# Nanobody substitutions against a bacterial LytTR domain

The site on this target, a bacterial LytTR family DNA-binding domain-containing protein, posed a mixed chemical problem. Its strands and loops presented a tryptophan and several aliphatic side chains alongside acidic and basic groups, so a binder had to cover nonpolar surface while accommodating charges that are costly to remove from water. All structures and binding effects described here were computed, and none was measured.

Target sequence: MDIQLICDESIRESIEKKLINKGFIINDKAAFVFYEKNYSEKKYIFAKDNDYNFSMLKFEDIIYFESDDKKTYVITEDTKLEVKEKLYELEKQLLLKNFFRINKSHIVNILKIHKIIPWIDSKLILEMDNGDKLSVTRTYNDNFKKRIGL

Starting nanobody (VHH): QVQLVESGGGSVQAGGSLRLSCVASGDTSSINEMGWFRQAPGKEREGVAALDIGSGRTYYADSVKGRFTVSLDNAKNTVYLQMNSLKPEDTALYYCAARSRVRSRRGHSTIELYWGQGTQVTVSA

Backbone model:
């Protein structure tokens, strides 16, 4: 059985060995996930405010994350700040939260979607609460519809 | 800002042809996709055809495949919809639509959508 393992790096090798010995195959694209309890309980993220400072941003205030030129940004109503995490790391941290990856470059807060605009070729365009419009690309479309109940 | 103006609508008998035109003006350099929607009275708006400007890839709704052709004249900033073998069920208000990739005031990428006012196509039996 293929599974995705999400756990703290300090225990990962030990847990992988146990799972493989039981006949599991570790696959980051698997349909089922073993998630370490309390792996990511926080409801906030730190973003770079300037060269010396970080701002704490509550997940409830985040509209979306964007990857651009190998950097990852968090967008709120009022700010665009860099975060240290990559989108694939954020996907793991946010797996059990109200966030969803909609294309290679964007993870959105589902609770900050204002409108869903059907586009040509069954694509969806999301208008976020700040007025920004983002595309749900074809690869992500079916899973997005399932996630939000369309 | 982008303005879209459609023309070429009208009345035609079933089996006939029409060609719709949509002229784009304003800041057209950021447009990366253009296409056509239609809406019949009491029905939802549906996508008909689209053209990706960079790749030239086209899309057609199943109901119009083989009958409609979308094309672009870059010199005139004009997208066309050639409609052949028209049927009464093609009767609708046809809208030109465009999609741009733009930068927000904070410098991140976003999408702008533009719509024309529509041109009526009526196909009689």
């Amino acid at each position: 059985m293929d599974i995705q393992l999400i756990c703290d790096e300090s225990i990962r090798e030990s847990i992988e060995k146990k799972l493989i010995n039981k006949g599991f195959i570790i696959n980051d694209k698997a349909a089922f996930v073993f998630y370490e309890k309390n792996y990511s309980e926080k409801k906030y993220i730190f973003a770079k405010d300037n060269d010396y400072n970080f701002s704490m941003l509550k997940f409830e205030d985040i509209i979306y994350f964007e990857s651009d030129d190998k950097k990852t940004y968090v967008i709120t109503e009022d700010t665009k700040l860099e975060v240290k995490e990559k989108l694939y790391e954020l996907e793991k941290q946010l797996l059990l939260k109200n966030f969803f990856r909609i294309n290679k470059s964007h993870i959105v807060n589902i609770l900050k979607i204002h409108k869903i605009i059907p586009w040509i070729d069954s694509k969806l365009i999301l208008e976020m609460d700040n007025g920004d419009k983002l595309s749900v690309t074809r690869t992500y479309n079916d899973n997005f519809k399932k996630r939000i109940g369309l | 800002q982008v303005q879209l103006v459609e023309s070429g609508g009208g009345s035609v008998q079933a089996g006939g042809s029409l060609r719709l035109s949509c002229v784009a003006s304003g800041d057209t350099s950021s447009i990366n996709e253009m296409g056509w929607f239609r809406q019949a009275p009491g029905k939802e708006r549906e996508g008909v055809a689209a053209l990706d400007i960079g790749s030239g890839r086209t899309y057609y709704a199943d109901s119009v495949k083989g009958r409609f052709t979308v094309s672009l004249d870059n010199a005139k900033n004009t997208v066309y919809l050639q409609m052949n073998s028209l049927k009464p069920e093609d009767t609708a208000l046809y809208y030109c639509a465009a999609r741009s990739r733009v930068r927000s005031r904070r410098g991140h990428s976003t999408i702008e959508l533009y719509w024309g006012q529509g041109t009526q196509v009526t196909v009689s039996a």

Residues were numbered sequentially along each chain, without an antibody numbering scheme. In the starting model, the nanobody's framework, CDR2 and the ends of CDR3 gathered around target Trp119 and Ile120, while the middle of CDR3 ran from target Asp78 to the strand containing Lys133. Each design was made from, and compared with, the best one so far, called the incumbent.

## The middle of CDR3

The predicted effect of S109P was that binding became neither stronger nor weaker. Binder Ser109 had only grazed target Tyr64, Glu66 and Leu134, whereas proline rested against Glu66. Elsewhere, salt bridges from binder Glu33 to target Lys123 and from binder Arg57 to target Asp121 were lost, possibly offsetting the new packing. Serine was retained.

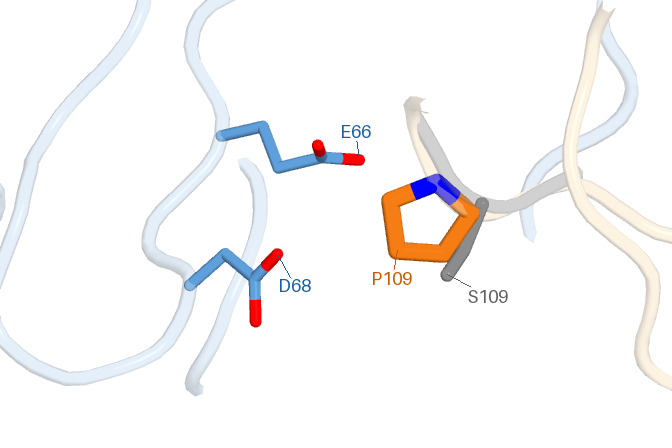
S109P beside target Glu66 and Asp68, with the old side chain in gray, the new one in orange and target residues in blue. Each close-up shows one of several predicted models, with close polar atoms joined by dashes; the discussion ignores those that don't recur across predictions.

The T110I substitution seemed to help predicted binding, and this design became the incumbent. Binder Thr110 had contacted target Asp132 and hydrogen-bonded to the backbone of Lys133; isoleucine kept only the Asp132 contact. A larger nonpolar side chain may have covered the strand better, but no new contact appeared that would explain the gain.

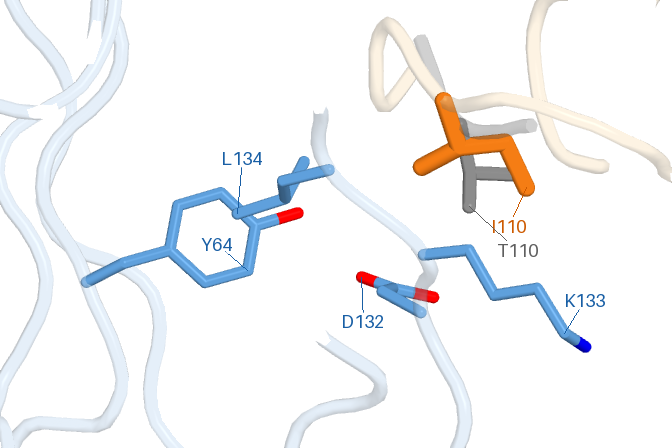
T110I with target Tyr64, Asp132, Lys133 and Leu134.

For H108S, the computed consequence was improved binding, and the substitution was carried forward. Binder His108 had hydrogen-bonded to target Tyr64 and Asp132 and lain against Ile75 and Lys80. Serine bonded to target Tyr64 and Glu66, while nearby binder Arg106 gained packing against target Thr79 and Lys80. The small hydroxyl side chain plausibly satisfied this polar patch while letting the loop settle closer.

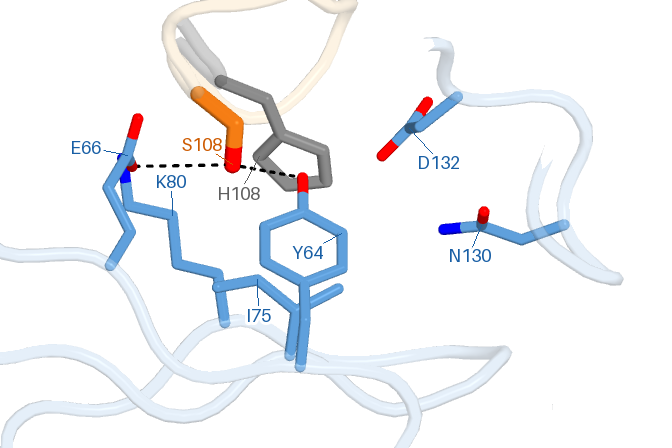
H108S among target Tyr64, Glu66, Ile75, Lys80 and Asp132.

## CDR2 and the CDR3 contact surface

The combination of A50F, I111D and L113Q was predicted to be strongly unfavorable and was dropped. Binder Phe50 reached target Trp119 as well as Ile120, which alanine had already touched. Binder Asp111 kept the backbone bond to target Lys133 and hydrogen-bonded to Ser135, but lost Leu134. Binder Gln113 still met target Trp119 and Ile125, without leucine's contacts to Ile117 and Lys133. Burying polar groups in place of aliphatic ones may have cost more than the new bonds returned, although no single substitution could be blamed.

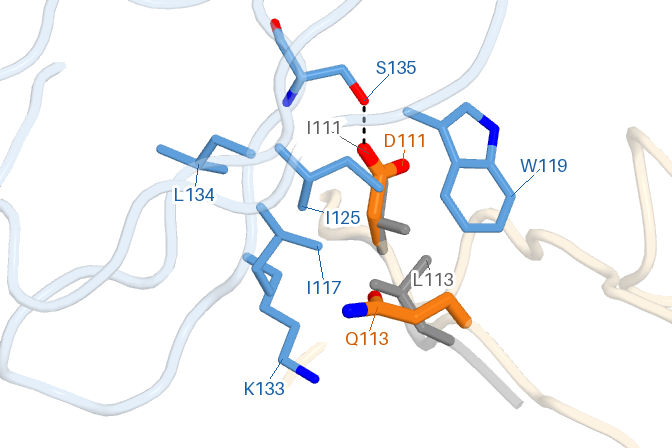
I111D and L113Q with target Ile117, Trp119, Ile125, Lys133, Leu134 and Ser135.

With Y59K, R106I and L113K, the predicted affinity fell sharply, and the incumbent stood. Binder Tyr59 had lain against target Ile120 and Asp121, binder Arg106 along target Asp78 to Lys80, and binder Leu113 among target Ile117, Trp119, Ile125 and Lys133. The variant could not be placed reliably on the target, so its contacts were unknown. A charge in the largely nonpolar setting of position 113 was one plausible cause, inseparable here from the other changes.

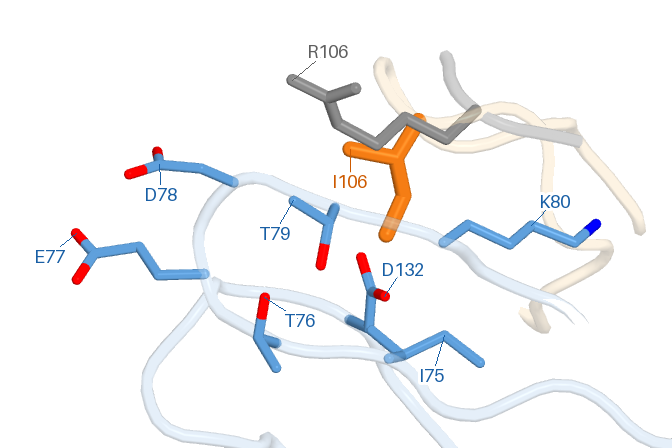
R106I near target Ile75 to Lys80 and Asp132.

S108E was predicted to weaken binding, so serine stayed. Glutamate gave up the hydrogen bonds to target Tyr64 and Glu66 and instead leaned on Ile75 and Lys80, with its carboxylate close to target Asp132. Binder Gly107 also lost its backbone bond to target Lys80, and binder Arg106 lost packing against target Asp78 and Thr79. Charge repulsion and added length probably both disturbed the loop.

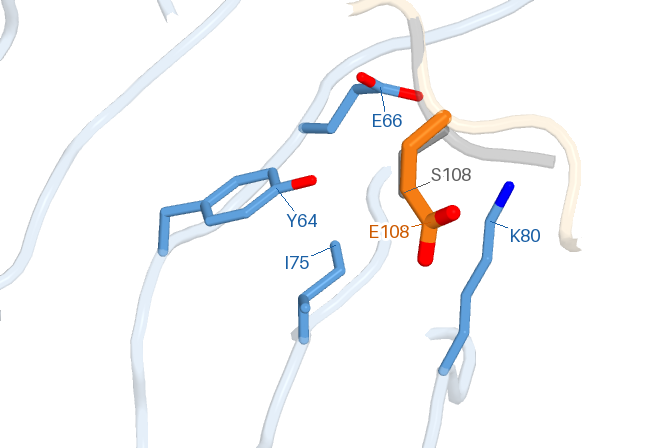
S108E with target Tyr64, Glu66, Ile75 and Lys80.

The Y59A substitution seemed to do little to modelled binding and was not kept. Alanine remained in contact with target Asp121 but no longer reached Ile120, and binder Arg99 gained a hydrogen bond to target Ser135. The aromatic ring appeared dispensable, perhaps because binder Phe37 and Ala50 also covered target Ile120.

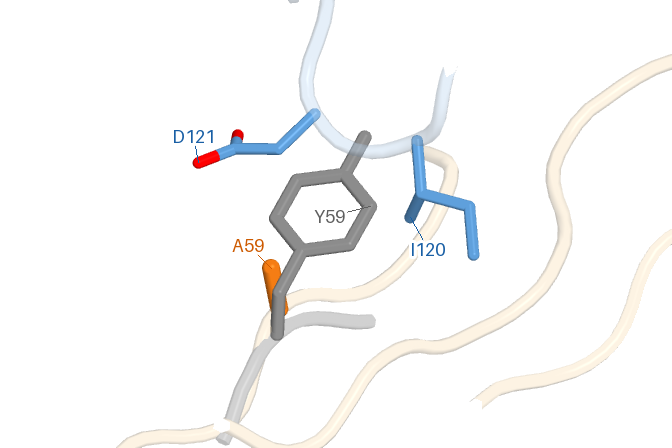
Y59A beside target Ile120 and Asp121.

In the case of I111T, computed binding held, leaving the incumbent in place. Threonine lost isoleucine's packing against target Leu134 and Ser135 but preserved both the contact and the backbone-to-backbone hydrogen bond with Lys133. This suggested that main-chain pairing, which suits β-branched residues like these, mattered more than the reach of the side chain.

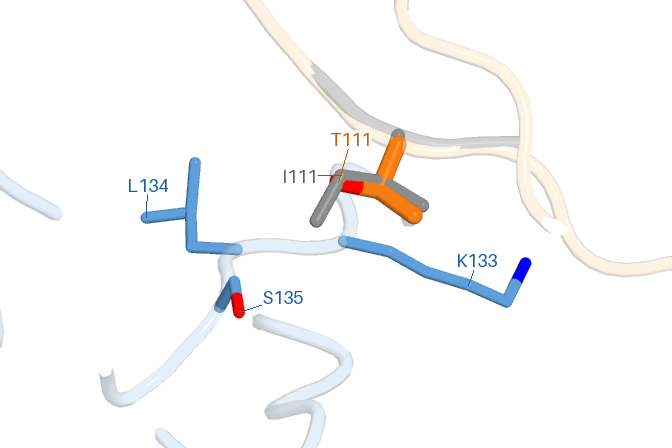
I111T along target Lys133, Leu134 and Ser135.

Against this target, L113I was predicted to be neutral, and leucine was retained. Isoleucine still touched target Ile117, Trp119 and Lys133 but not Ile125. Binder Glu112 gained a salt bridge to target Lys133, and binder Arg99 a hydrogen bond to target Ser135. The patch apparently accepted a differently branched aliphatic residue of the same size.

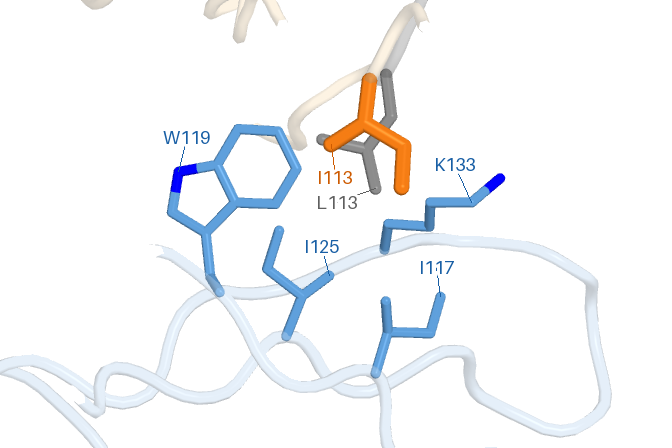
L113I among target Ile117, Trp119, Ile125 and Lys133.

## CDR3 along the acidic patch and adjoining strand

With R106L, S109R and I111V, the predicted affinity rose, and the design became the incumbent. Binder Leu106 kept arginine's packing along target Asp78, Thr79 and Lys80 without its hydrogen bond to the Asp78 backbone. Binder Arg109 preserved serine's main-chain bonds to target Glu66 and His106, and added a salt bridge to target Asp68 and hydrogen bonds to target Ser105 and the Ser67 backbone. Binder Val111 stayed paired with target Lys133 and exchanged Leu134 and Ser135 for Ile125.

Nearby, binder Ser108 gained packing against target Tyr64, binder Ile110 reached target Leu134, and binder Glu112 formed a salt bridge with target Lys133. A long cationic side chain reaching an acidic patch offered an attractive explanation, but the contribution of S109R was not isolated.

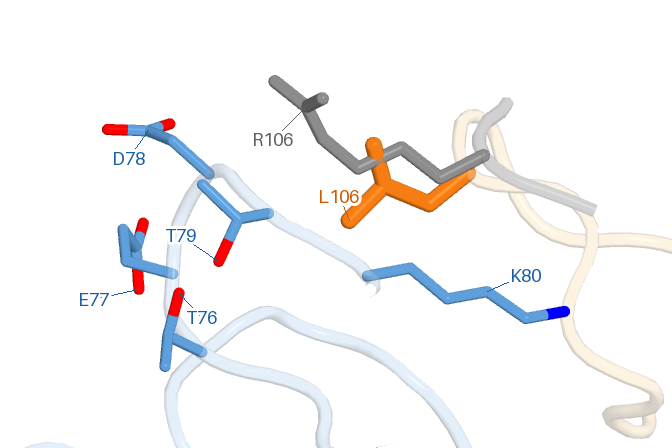
R106L beside target Thr76 to Lys80.

S108D was predicted to weaken binding greatly, and it was rejected. Aspartate lost serine's bonds to target Tyr64 and Glu66 and made only a glancing contact with Ser135. Binder Arg103 lost its salt bridge to target Asp68, and binder Leu106 left target Asp78 and Thr79. As with glutamate, a carboxylate near target Glu66 and Asp132 was probably repelled, and the shorter side chain offered no relief.

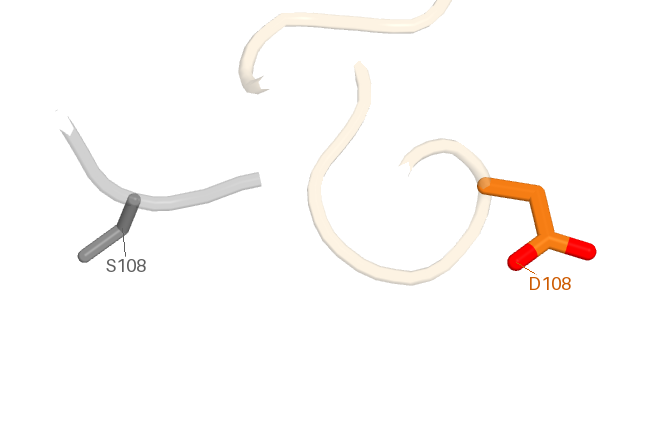
S108D, with the old binder laid onto the new pose and no target residue close enough to be drawn.

The I110V substitution appeared to make no real difference to predicted binding, so isoleucine stayed. Valine contacted target Asp132 and Leu134 just as isoleucine had. Because valine is close to threonine in size, the earlier gain at this position may have reflected nonpolar character more than bulk, although the surrounding loop had since changed.

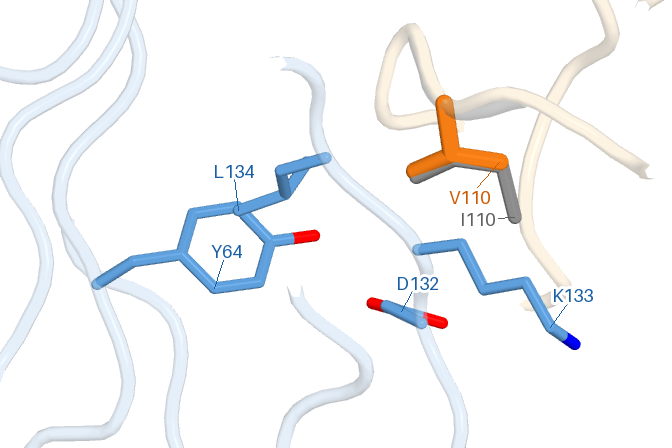
I110V with target Tyr64, Asp132, Lys133 and Leu134.

## Around target Trp119

For L113F, the modelled consequence was poorer binding, and leucine was kept. Phenylalanine touched target Ile117, Trp119 and Lys133, but both it and binder Val111 lost contact with target Ile125. A new salt bridge from binder Arg109 to target Glu66 did not make up the difference. Since isoleucine had also lost target Ile125 without penalty, the ring's bulk and its effect on neighboring packing were the likelier causes.

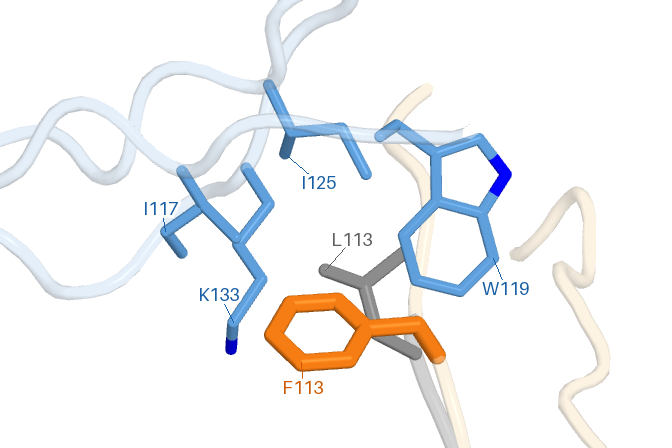
L113F among target Ile117, Trp119, Ile125 and Lys133.

A97R was computed to be highly unfavorable and was discarded. Arginine touched target Trp119, as alanine had, but binder Arg99 and Trp115 both lost their packing against that ring, and binder Tyr59 separated from target Ile120. The small alanine probably left room for the target's tryptophan to nest among its binder partners, an arrangement that a long charged side chain disrupted.

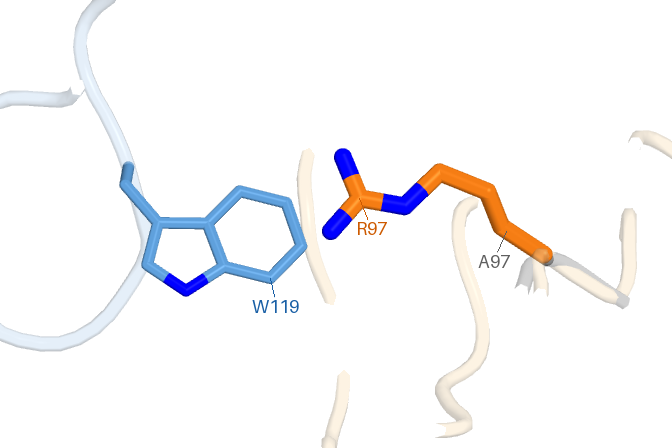
A97R beside target Trp119, with the old binder laid onto the new pose.

## The flanks and middle of CDR3

With R101S, the predicted affinity stayed about where it was, and the incumbent was unchanged. Neither arginine nor serine made a persistent contact with the target, consistent with a position whose size and charge mattered little to the interface.

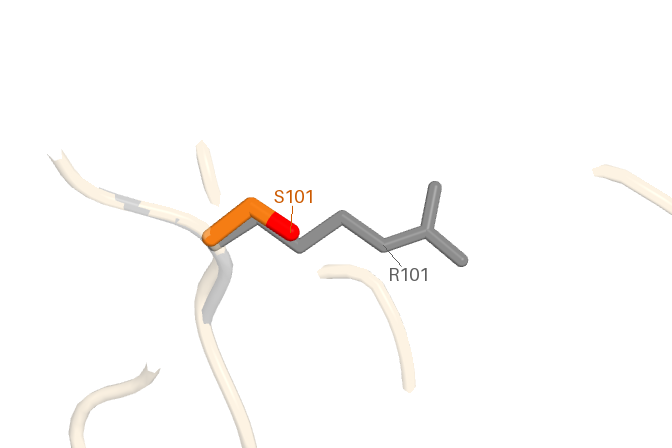
R101S, with no target residue near enough to be drawn.

L106D was predicted neither to strengthen nor to weaken binding, and leucine remained. Aspartate gave up target Asp78 and Thr79 but stayed against Lys80 and bonded to it through its own backbone. Binder Ser108 exchanged its hydrogen bond to target Glu66 for one to Lys80 and lost packing against Tyr64. The target's lysine may have made an acid tolerable here, in contrast to position 108.

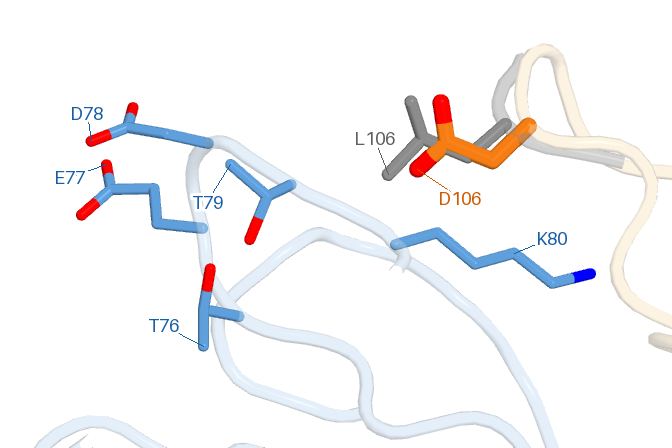
L106D beside target Thr76 to Lys80.

The R99Q substitution seemed to leave computed binding unchanged and was not adopted. Glutamine kept the packing against target Trp119 while removing a positive charge from the vicinity of target Lys123. That repulsion was presumably mild, and either side chain could supply the contact with the ring.

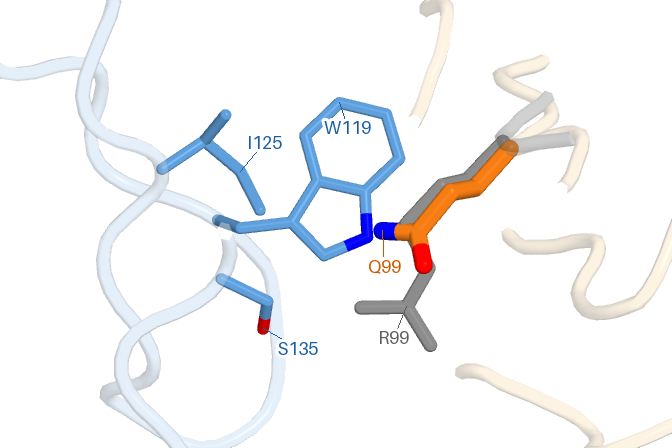
R99Q with target Trp119, Ile125 and Ser135.

When A98W, I110W and E112Y were combined, predicted binding worsened greatly, and the incumbent was retained. Binder Ala98 had only brushed target Trp119, binder Ile110 had rested on target Asp132 and Leu134, and binder Glu112 had paired with target Lys133. No dependable arrangement of the new complex emerged. Three large aromatics may have crowded the loop, and tyrosine could not form the salt bridge, but the individual effects remained unresolved.

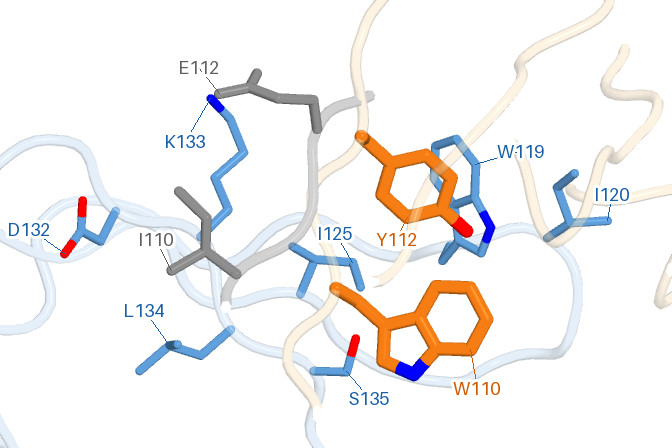
I110W and E112Y, with the variant laid onto the earlier design's pose, near target Trp119, Ile120, Ile125 and Asp132 to Ser135.

## The whole interface

The best design overall carried R106L, H108S, S109R, T110I and I111V, all in CDR3. It was predicted to bind far better than the starting nanobody, and its interface was modelled with confidence.

Final nanobody: QVQLVESGGGSVQAGGSLRLSCVASGDTSSINEMGWFRQAPGKEREGVAALDIGSGRTYYADSVKGRFTVSLDNAKNTVYLQMNSLKPEDTALYYCAARSRVRSRLGSRIVELYWGQGTQVTVSA

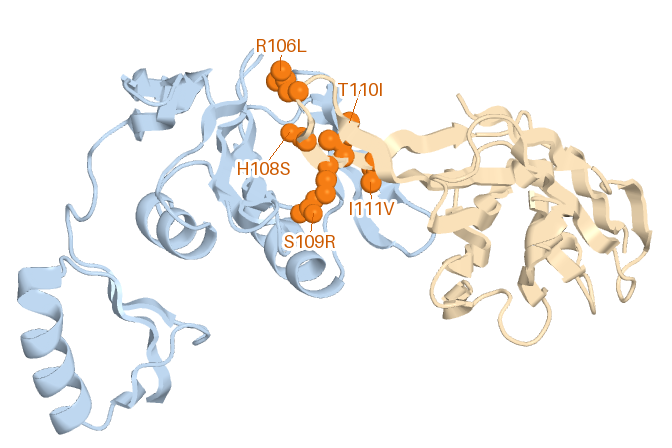
The final complex, with the target in pale blue, the binder in pale orange and the side chains that differ from the start as orange spheres.

The predictions favored a close enclosure of target Trp119 and Ile120, formed by binder Phe37, Ala50, Ala97, Arg99, Leu113 and Trp115, with a hydrogen bond from binder Glu33. Within it, they favored a small residue at 97 and a medium-sized aliphatic one at 113; positions 33, 37 and 115 were never varied. Along the target strand from Asp132 to Leu134, they favored isoleucine or valine at binder position 110 and a β-branched residue at 111 that kept the backbone pairing. At the acidic patch, they favored a small neutral hydrogen-bonding residue at 108. The best design also placed binder Arg109 against target Asp68, although that substitution was tested only in combination.

Binder positions 59, 99, 101 and 106 tolerated the single substitutions tried. The predictions argued against acids at 108, an aromatic ring at 113 and a long charged residue at 97. Less certainly, because the evidence came from combined substitutions, they also disfavored polar or charged residues at 113 and a cluster of bulky aromatics at 98, 110 and 112.